Designing a minibinder against an Rha family transcriptional regulator

The target is an Rha family transcriptional regulator from Acutalibacter, possibly a single domain of the protein.

Target sequence: MTVKNIHGQQAIDSREVAKMVGKQHKHLLRDIAGYVKIMETAIESKLGLNGTEPKFGPSDFFIPSTYKDSIGRELPCYLITKKGCDMIANKLTGEKGVLFTAAYVTAFEEMQETLSAGHRPPEISPAALAKLITANSKALYNAGATPFEVTEMICDTYTTWNIPAPRVLRNRASAQMTFDDLPALQPSE

The site is a largely helical surface, with a nonpolar stretch bordered by lysines on one side and acidic residues on the other. The binder has 65 residues in three helices. All structures and binding outcomes here come from computation, and none has been measured.

Starting design: MDEELDEIEEIRREDLGPIFREAVEILRDFYERLQNNPDLSPEERRALVREFLRRFRRFLRRARQ

Computed backbone of the complex, before any changes:
Amino acid sequence: MTVKNIHGQQAIDSREVAKMVGKQHKHLLRDIAGYVKIMETAIESKLGLNGTEPKFGPSDFFIPSTYKDSIGRELPCYLITKKGCDMIANKLTGEKGVLFTAAYVTAFEEMQETLSAGHRPPEISPAALAKLITANSKALYNAGATPFEVTEMICDTYTTWNIPAPRVLRNRASAQMTFDDLPALQPSE
Amino acid sequence: MDEELDEIEEIRREDLGPIFREAVEILRDFYERLQNNPDLSPEERRALVREFLRRFRRFLRRARQ
């Protein structure tokens, strides 16, 4: 079972899901079309809530797509997200439900690990990063940000570029030379 | 405030690459909104702070990808 990363969306091809759950692909497509229609109907029937985007939509679960068969015909399929797999798994019982759930949870977790292992932010000079952090910190304090908010911003920024915590503290100390200005060293409030 | 804008412009002139241009634009927009709205209440200023932090976190997430 192969999770694909398509434009930042992790999903499994409906043909693979059909094999895993032991259904013909066309039968799975019919099931998914039914789930999509149920969700669309529920959204439409709540027009008194202004019909604005609810907390979910069908494309969060099932993304319409196509594939080419052996003779080049373009045929429908879905890219099934983890949410879509959760929904399908909830319609299965017994051994089939257990094995399908184990398989897609493992496959999505492996994809997430692969993406995390391969990610690197653009290279940046340490001096440029320190200037940005100093400017952000000054602007935030002048606008009334809490020490916690400033510290979180600094730590997130340095973590993004894999800079050790002691350097983060040193950089803040050089921008402000008092322990009262270091949120990690002051009591809350 | 004018001093902070001058510092931001100095950072921008250093041409720190495309990723840094976005970060500097987020910061400059924040300062300009504060400068253009000097009579904001403390609560309104804090709302701008939260918006800046949301934009900057989103930028950091994109940089990790």
């Amino acid at each position: 079972m192969t999770v694909k990363n398509i434009h930042g969306q992790q999903a499994i091809d409906s043909r693979e899901v059909a094999k895993m759950v032991g259904k013909q692909h066309k039968h799975l497509l019919r099931d998914i079309a039914g789930y999509v229609k149920i969700m669309e109907t529920a959204i439409e029937s709540k027009l008194g809530l202004n019909g604005t985007e609810p907390k979910f939509g069908p494309s969060d679960f099932f993304i319409p797509s196509t594939y080419k068969d052996s003779i080049g015909r373009e045929l429908p399929c879905y890219l099934i997200t983890k949410k879509g797999c959760d929904m399908i798994a909830n319609k299965l019982t017994g051994e089939k439900g257990v094995l399908f759930t184990a398989a897609y949870v493992t496959a999505f977790e492996e994809m997430q690990e692969t993406l995390s292992a391969g990610h690197r932010p653009p290279e940046i000079s340490p001096a440029a990063l320190a200037k940005l952090i100093t400017a952000n910190s000054k602007a935030l304090y002048n606008a009334g940000a809490t020490p916690f908010e400033v510290t979180e911003m600094i730590c997130d920024t340095y973590t993004t570029w894999n800079i050790p915590a002691p350097r983060v503290l040193r950089n803040r100390a050089s921008a402000q030379m008092t322990f009262d200005d270091l949120p990690a060293l002051q009591p809350s409030e | 405030m004018d001093e902070e804008l001058d510092e931001i412009e100095e950072i921008r002139r250093e041409d720190l690459g495309p990723i840094f241009r976005e970060a500097v634009e987020i910061l400059r927009d924040f300062y300009e909104r504060l400068q253009n709205n000097p009579d904001l209440s403390p609560e309104e200023r804090r709302a701008l702070v939260r918006e800046f932090l949301r934009r900057f976190r989103r930028f950091l997430r994109r940089a990790r990808q």

Target L132, A135, A139, L140, A143 and M153 lie against binder helices 2 and 3, while helix 1 forms salt bridges with target K131 and K138. Below, residues numbered up to 65 are the binder's and those above 100 are the target's. Each design is made from, and compared with, the working design, meaning the best so far.

1. L27→M + A63→W sharply weakens the modelled interaction. Originally, L27 in helix 2 rests on target A135, and A63 in helix 3 only grazes P121, T160 and W161. The variant has no reliable pose, so its contacts are unknown. Tryptophan may be too bulky here, but the methionine could also be responsible. The starting design stays.

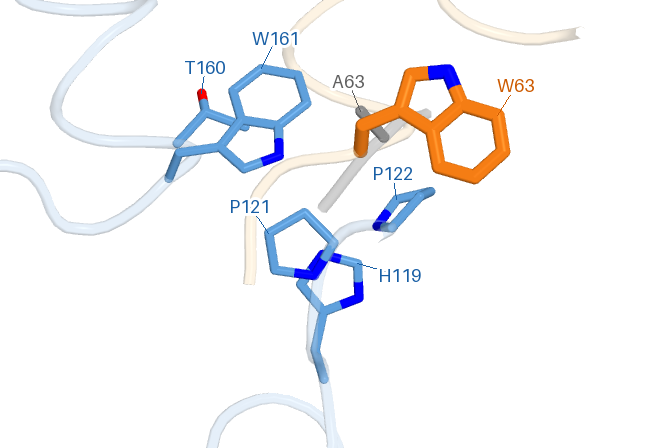
A63→W laid onto the earlier pose near target P121, T160 and W161, with the old side chain gray, the new one orange and target residues blue. The close-ups each come from a single predicted structure, whose polar contacts are dashed; only those that persist from model to model count as bonds in the text.

2. A23→G + L53→I is predicted to be strongly deleterious and is discarded. A23 in helix 2 touches target L132, and L53 in helix 3 lies against L140, E149 and M153. The new complex cannot be placed with confidence. Glycine removes a methyl group and β-branched isoleucine reshapes the packing surface; both also favor helices less than the residues they replace.

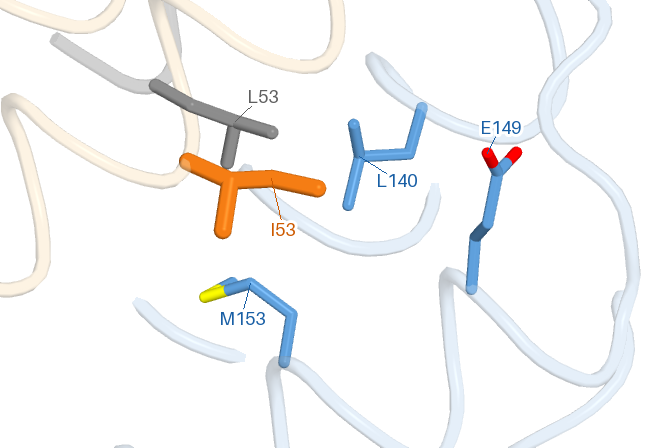
L53→I beside target L140, E149 and M153.

3. With D15→Y + F56→Y + A63→V, predicted affinity increases. In the loop after helix 1, D15 has no lasting contact, whereas Y15 reaches target A128. In helix 3, Y56 gives up the phenylalanine's contact with L132 but keeps M153 and hydrogen-bonds to T157. V63 packs against P121, T160 and W161, which alanine only brushes. Any of these gains may offset the lost hydrogen bond from R64 to T160. This becomes the working design.

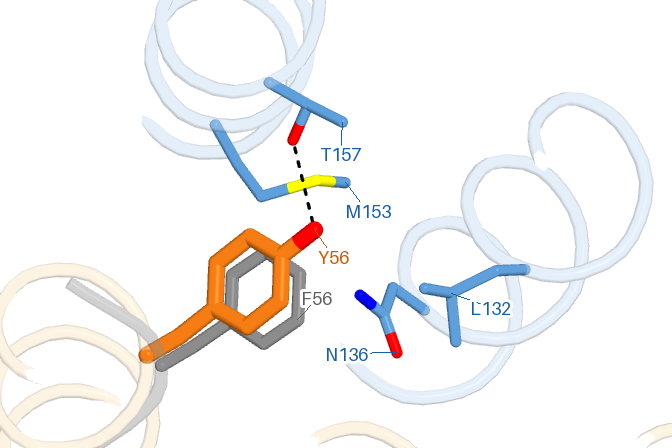
F56→Y among target L132, N136, M153 and T157.

4. Y15→E + F20→S + F52→Y makes the modelled interface deteriorate. E15 loses target A128. In helix 2, S20 still touches I124 but trades the ring's packing on A128 and L132 for hydrogen bonds to E123 and W161. Y52 in helix 3 keeps N136 and L140 and adds a hydrogen bond to N136. The polar gains probably fail to repay the lost nonpolar burial. None is kept.

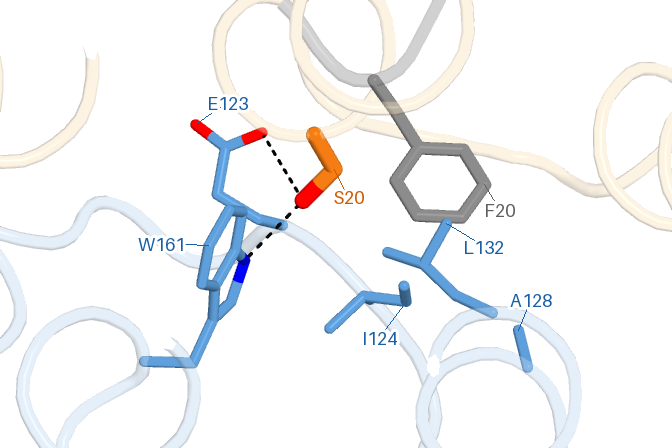
F20→S with target E123, I124, A128, L132 and W161.

5. R45→D + Q65→N is expected to reduce affinity greatly and is dropped. R45 in helix 3 skims target N142 and A143, D45 skims only A143, and neither residue at terminal position 65 holds a contact. The contacts do not explain so large a loss.

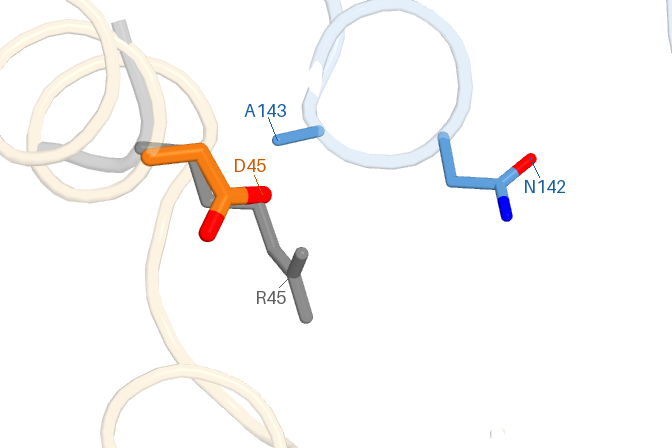
R45→D near target N142 and A143.

6. After Y56→F + L60→F, the modelled interaction gets much weaker. No dependable pose emerges. F56 lacks the hydroxyl that bonds to target T157, and one helical turn away a rigid ring replaces the leucine fitted against D156, T157 and T160. Since the starting design has a pose with F56, suspicion falls on F60 or the combination. The working design is unchanged.

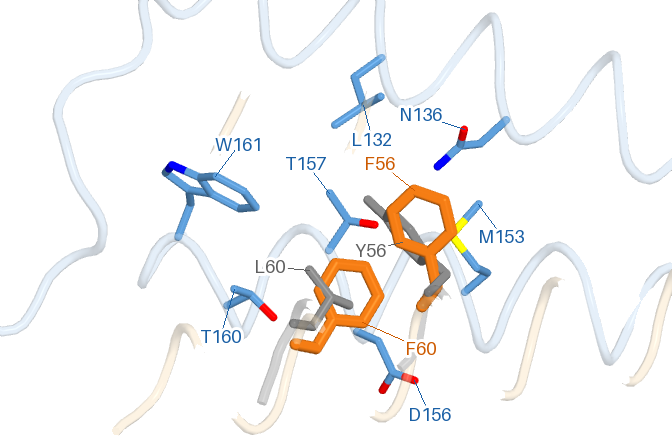
Y56→F + L60→F amid target L132, N136, M153, D156, T157, T160 and W161.

7. A23→K + R46→K lowers predicted affinity steeply. K23 still touches target L132 and adds a hydrogen bond to N136, but puts a charge beside a nonpolar patch. In helix 3, K46 loses the arginine's salt bridge to E149. The F20 contact with L132 also disappears. Either mutation could be costly, and both are set aside.

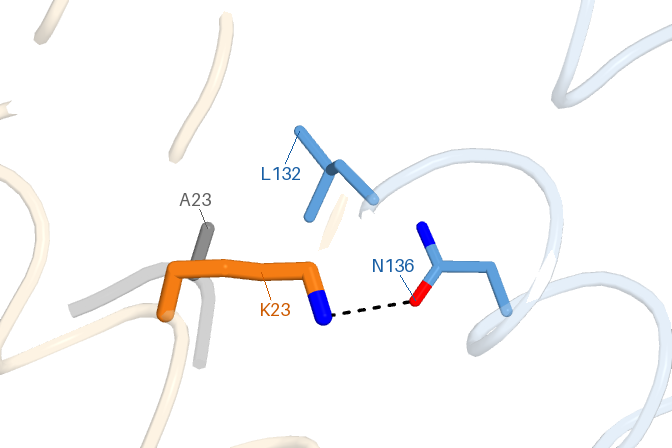
A23→K next to target L132 and N136.

8. E4→M + F20→M is predicted to be beneficial. In helix 1, M4 gives up the salt bridge to target K138 but still lies along that lysine and also reaches A135. M20 covers I124, A128 and L132, as F20 does, perhaps fitting more easily because it is flexible. Elsewhere, E10 pairs with K131 and R45 bonds to the N142 backbone, while Y31 leaves A139. The credit cannot be divided, and both mutations join the working design.

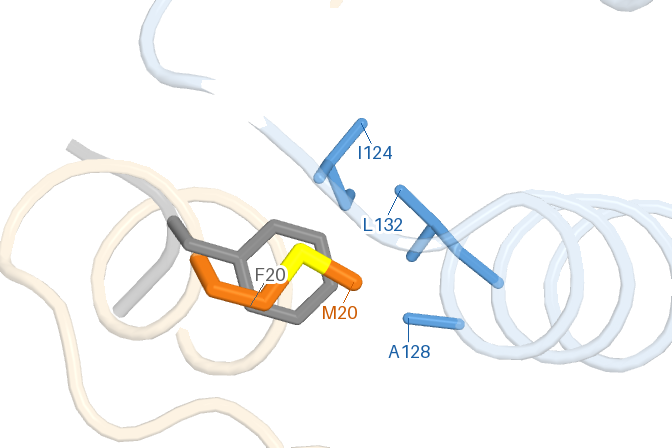
F20→M against target I124, A128 and L132.

9. For L27→A + R45→Q + L60→F, predicted affinity decreases. A27 no longer packs against target A135 and N136, Q45 loses the backbone hydrogen bond to N142, and F60 keeps D156, T157 and T160 but not W161. The binder shifts, gaining helix 1 contacts but losing the salt bridges of E7 to K138 and E14 to K131. The smaller residue at 27 plausibly leaves a gap. The design is not retained.

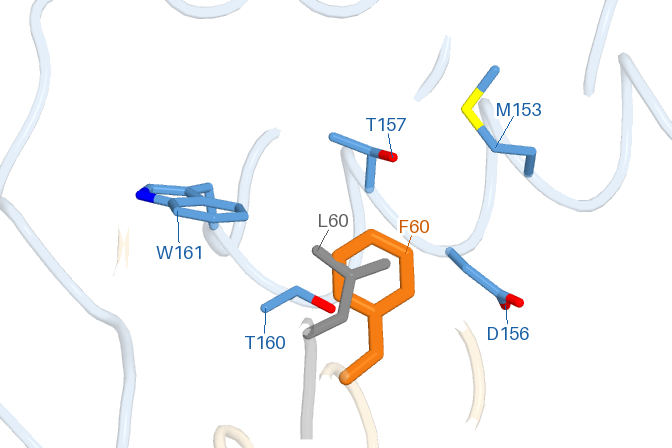
L60→F with target M153, D156, T157, T160 and W161.

10. V49→L + L60→N causes a severe deterioration of the modelled interface and is discarded. The pose is too uncertain to interpret. In the working design, V49 in helix 3 sits on target A143 and A145, where leucine might be cramped. Polar asparagine probably replaces leucine poorly against T160 and W161.

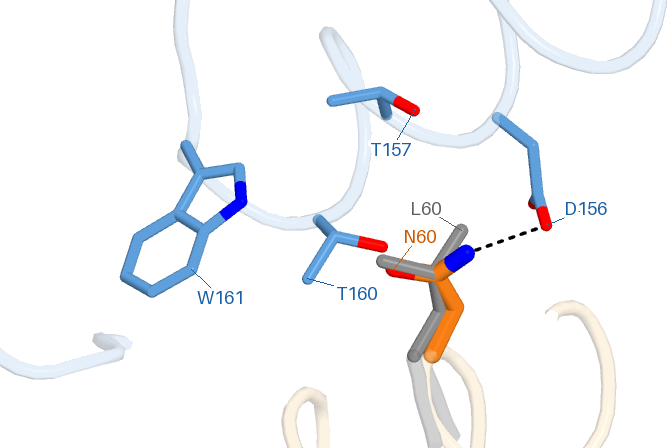
L60→N near target D156, T157, T160 and W161.

11. R57→K + R64→Q is predicted to be roughly neutral. K57 keeps the salt bridge to target D156 but loses E152. Q64 still rests on T160, without the hydrogen bond to the T159 backbone. These helix 3 positions seem to tolerate some polar variation, but the working design keeps its arginines.

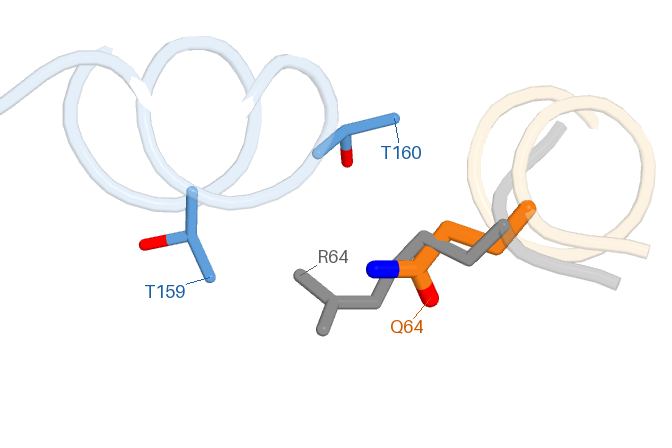
R64→Q beside target T159 and T160.

12. With L27→I + L60→R, the modelled interaction gets far weaker. I27 exchanges target A135 for L132 while keeping N136. R60 forms a salt bridge to D156 but leaves T157 and W161. The pose moves, and A23 loses L132 and F30 loses A143. The new charge pair apparently cannot make up for the altered packing, so neither mutation is kept.

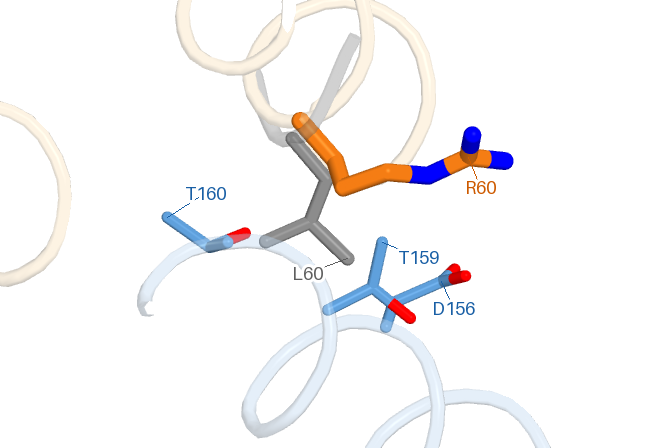
L60→R near target D156, T159 and T160, with the old binder laid onto the new pose.

13. E7→R + F30→Y is expected to reduce affinity sharply. In helix 1, R7 replaces a salt bridge to target K138 with likely repulsion. In helix 2, Y30 keeps A139 and bonds to its backbone, but loses the phenylalanine's packing on L140 and A143. Both changes could contribute, and the working design stands.

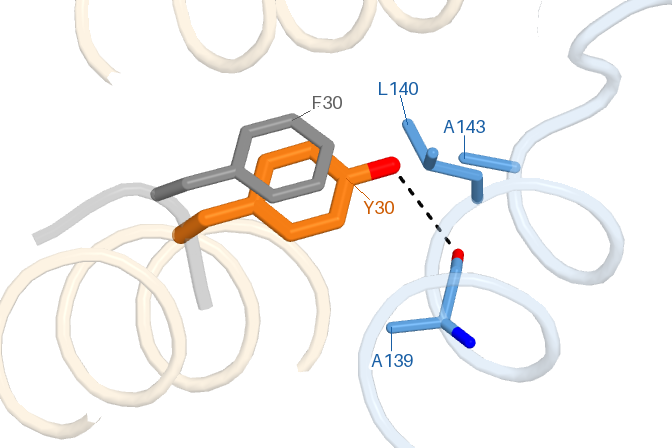
F30→Y with target A139, L140 and A143.

14. E7→R + L60→Y is predicted to be highly deleterious and is dropped. R7 touches target A135 but again puts a positive charge near K138. Y60 hydrogen-bonds to T157 and loses W161, while Y56 switches its hydrogen bond from T157 to N136. The tyrosines may compete for one partner, though the charge reversal alone might explain the loss.

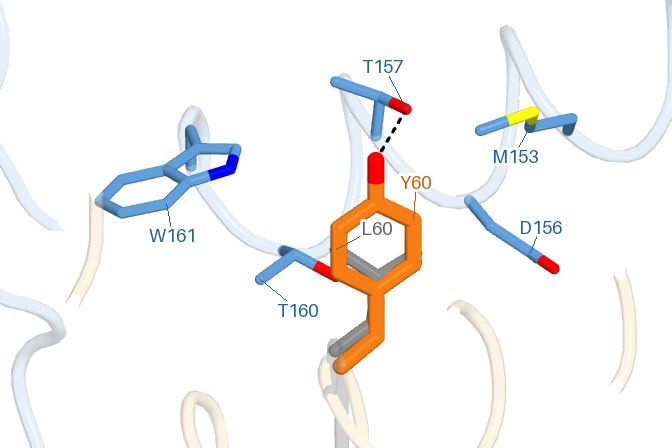
L60→Y among target M153, D156, T157, T160 and W161.

15. With M1→S + A23→L, the modelled interface improves. Neither residue at position 1 makes a sustained contact. L23 meets target L132, as alanine does, but with more nonpolar surface and without lysine's charge. Y15 gains S125 and K131 and V49 gains L140, while L60 loses T157 and R64 its bond to T159. Fuller packing at 23 is the likelier cause, although it is not tested alone. Both mutations are carried forward.

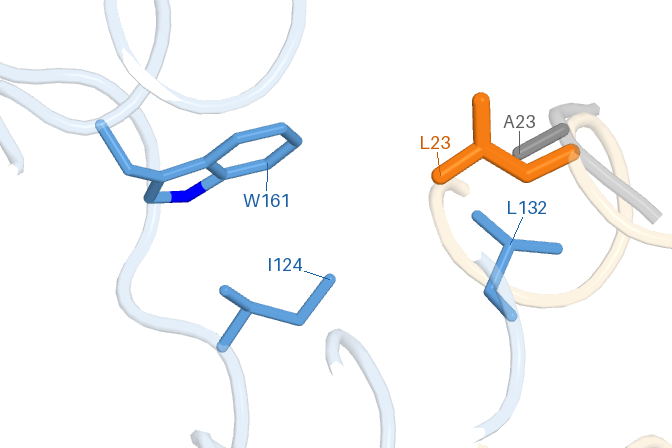
A23→L with target I124, L132 and W161.

The best design overall carries M1→S + E4→M + D15→Y + F20→M + A23→L + F56→Y + A63→V. Its modelled interaction is much stronger than the starting design's, and its interface is predicted with confidence.

Final design: SDEMLDEIEEIRREYLGPIMRELVEILRDFYERLQNNPDLSPEERRALVREFLRRYRRFLRRVRQ

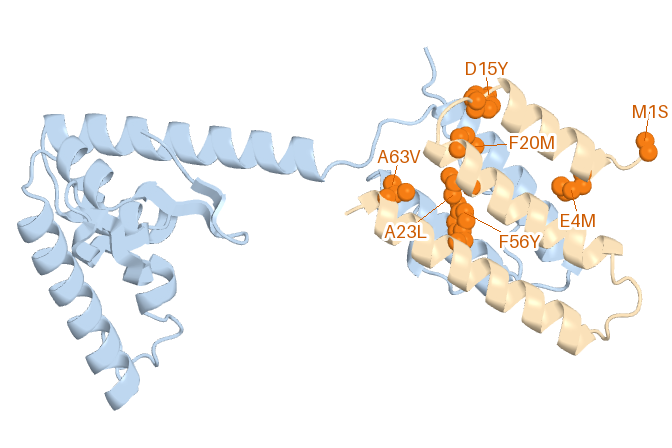
The final complex, with the target pale blue, the binder pale orange and side chains that differ from the start as orange spheres.

The predictions favor a continuous nonpolar face on helices 2 and 3, though with mutations always combined, each preference is an inference. Binder M20 and L23 cover target L132, L27 meets A135 and N136, and F30, V49, F52 and L53 gather around L140. Near target T160 and W161, medium aliphatic side chains suit 60 and 63: every design replacing L60, whether with an aromatic, polar or charged residue, has lower predicted affinity. Tyrosine suits 15, against A128, and 56, where it bonds to T157.

At the edges, the predictions favor methionine at 4 along target K138, acidic residues at 7 and 14 opposite K138 and K131, arginine at 46 opposite E149, and a basic residue at 57 opposite D156. They argue against a positive charge at 7, glycine or lysine at 23, replacing L27 or R45, tryptophan at 63, and trading nonpolar packing for an extra hydrogen bond or salt bridge.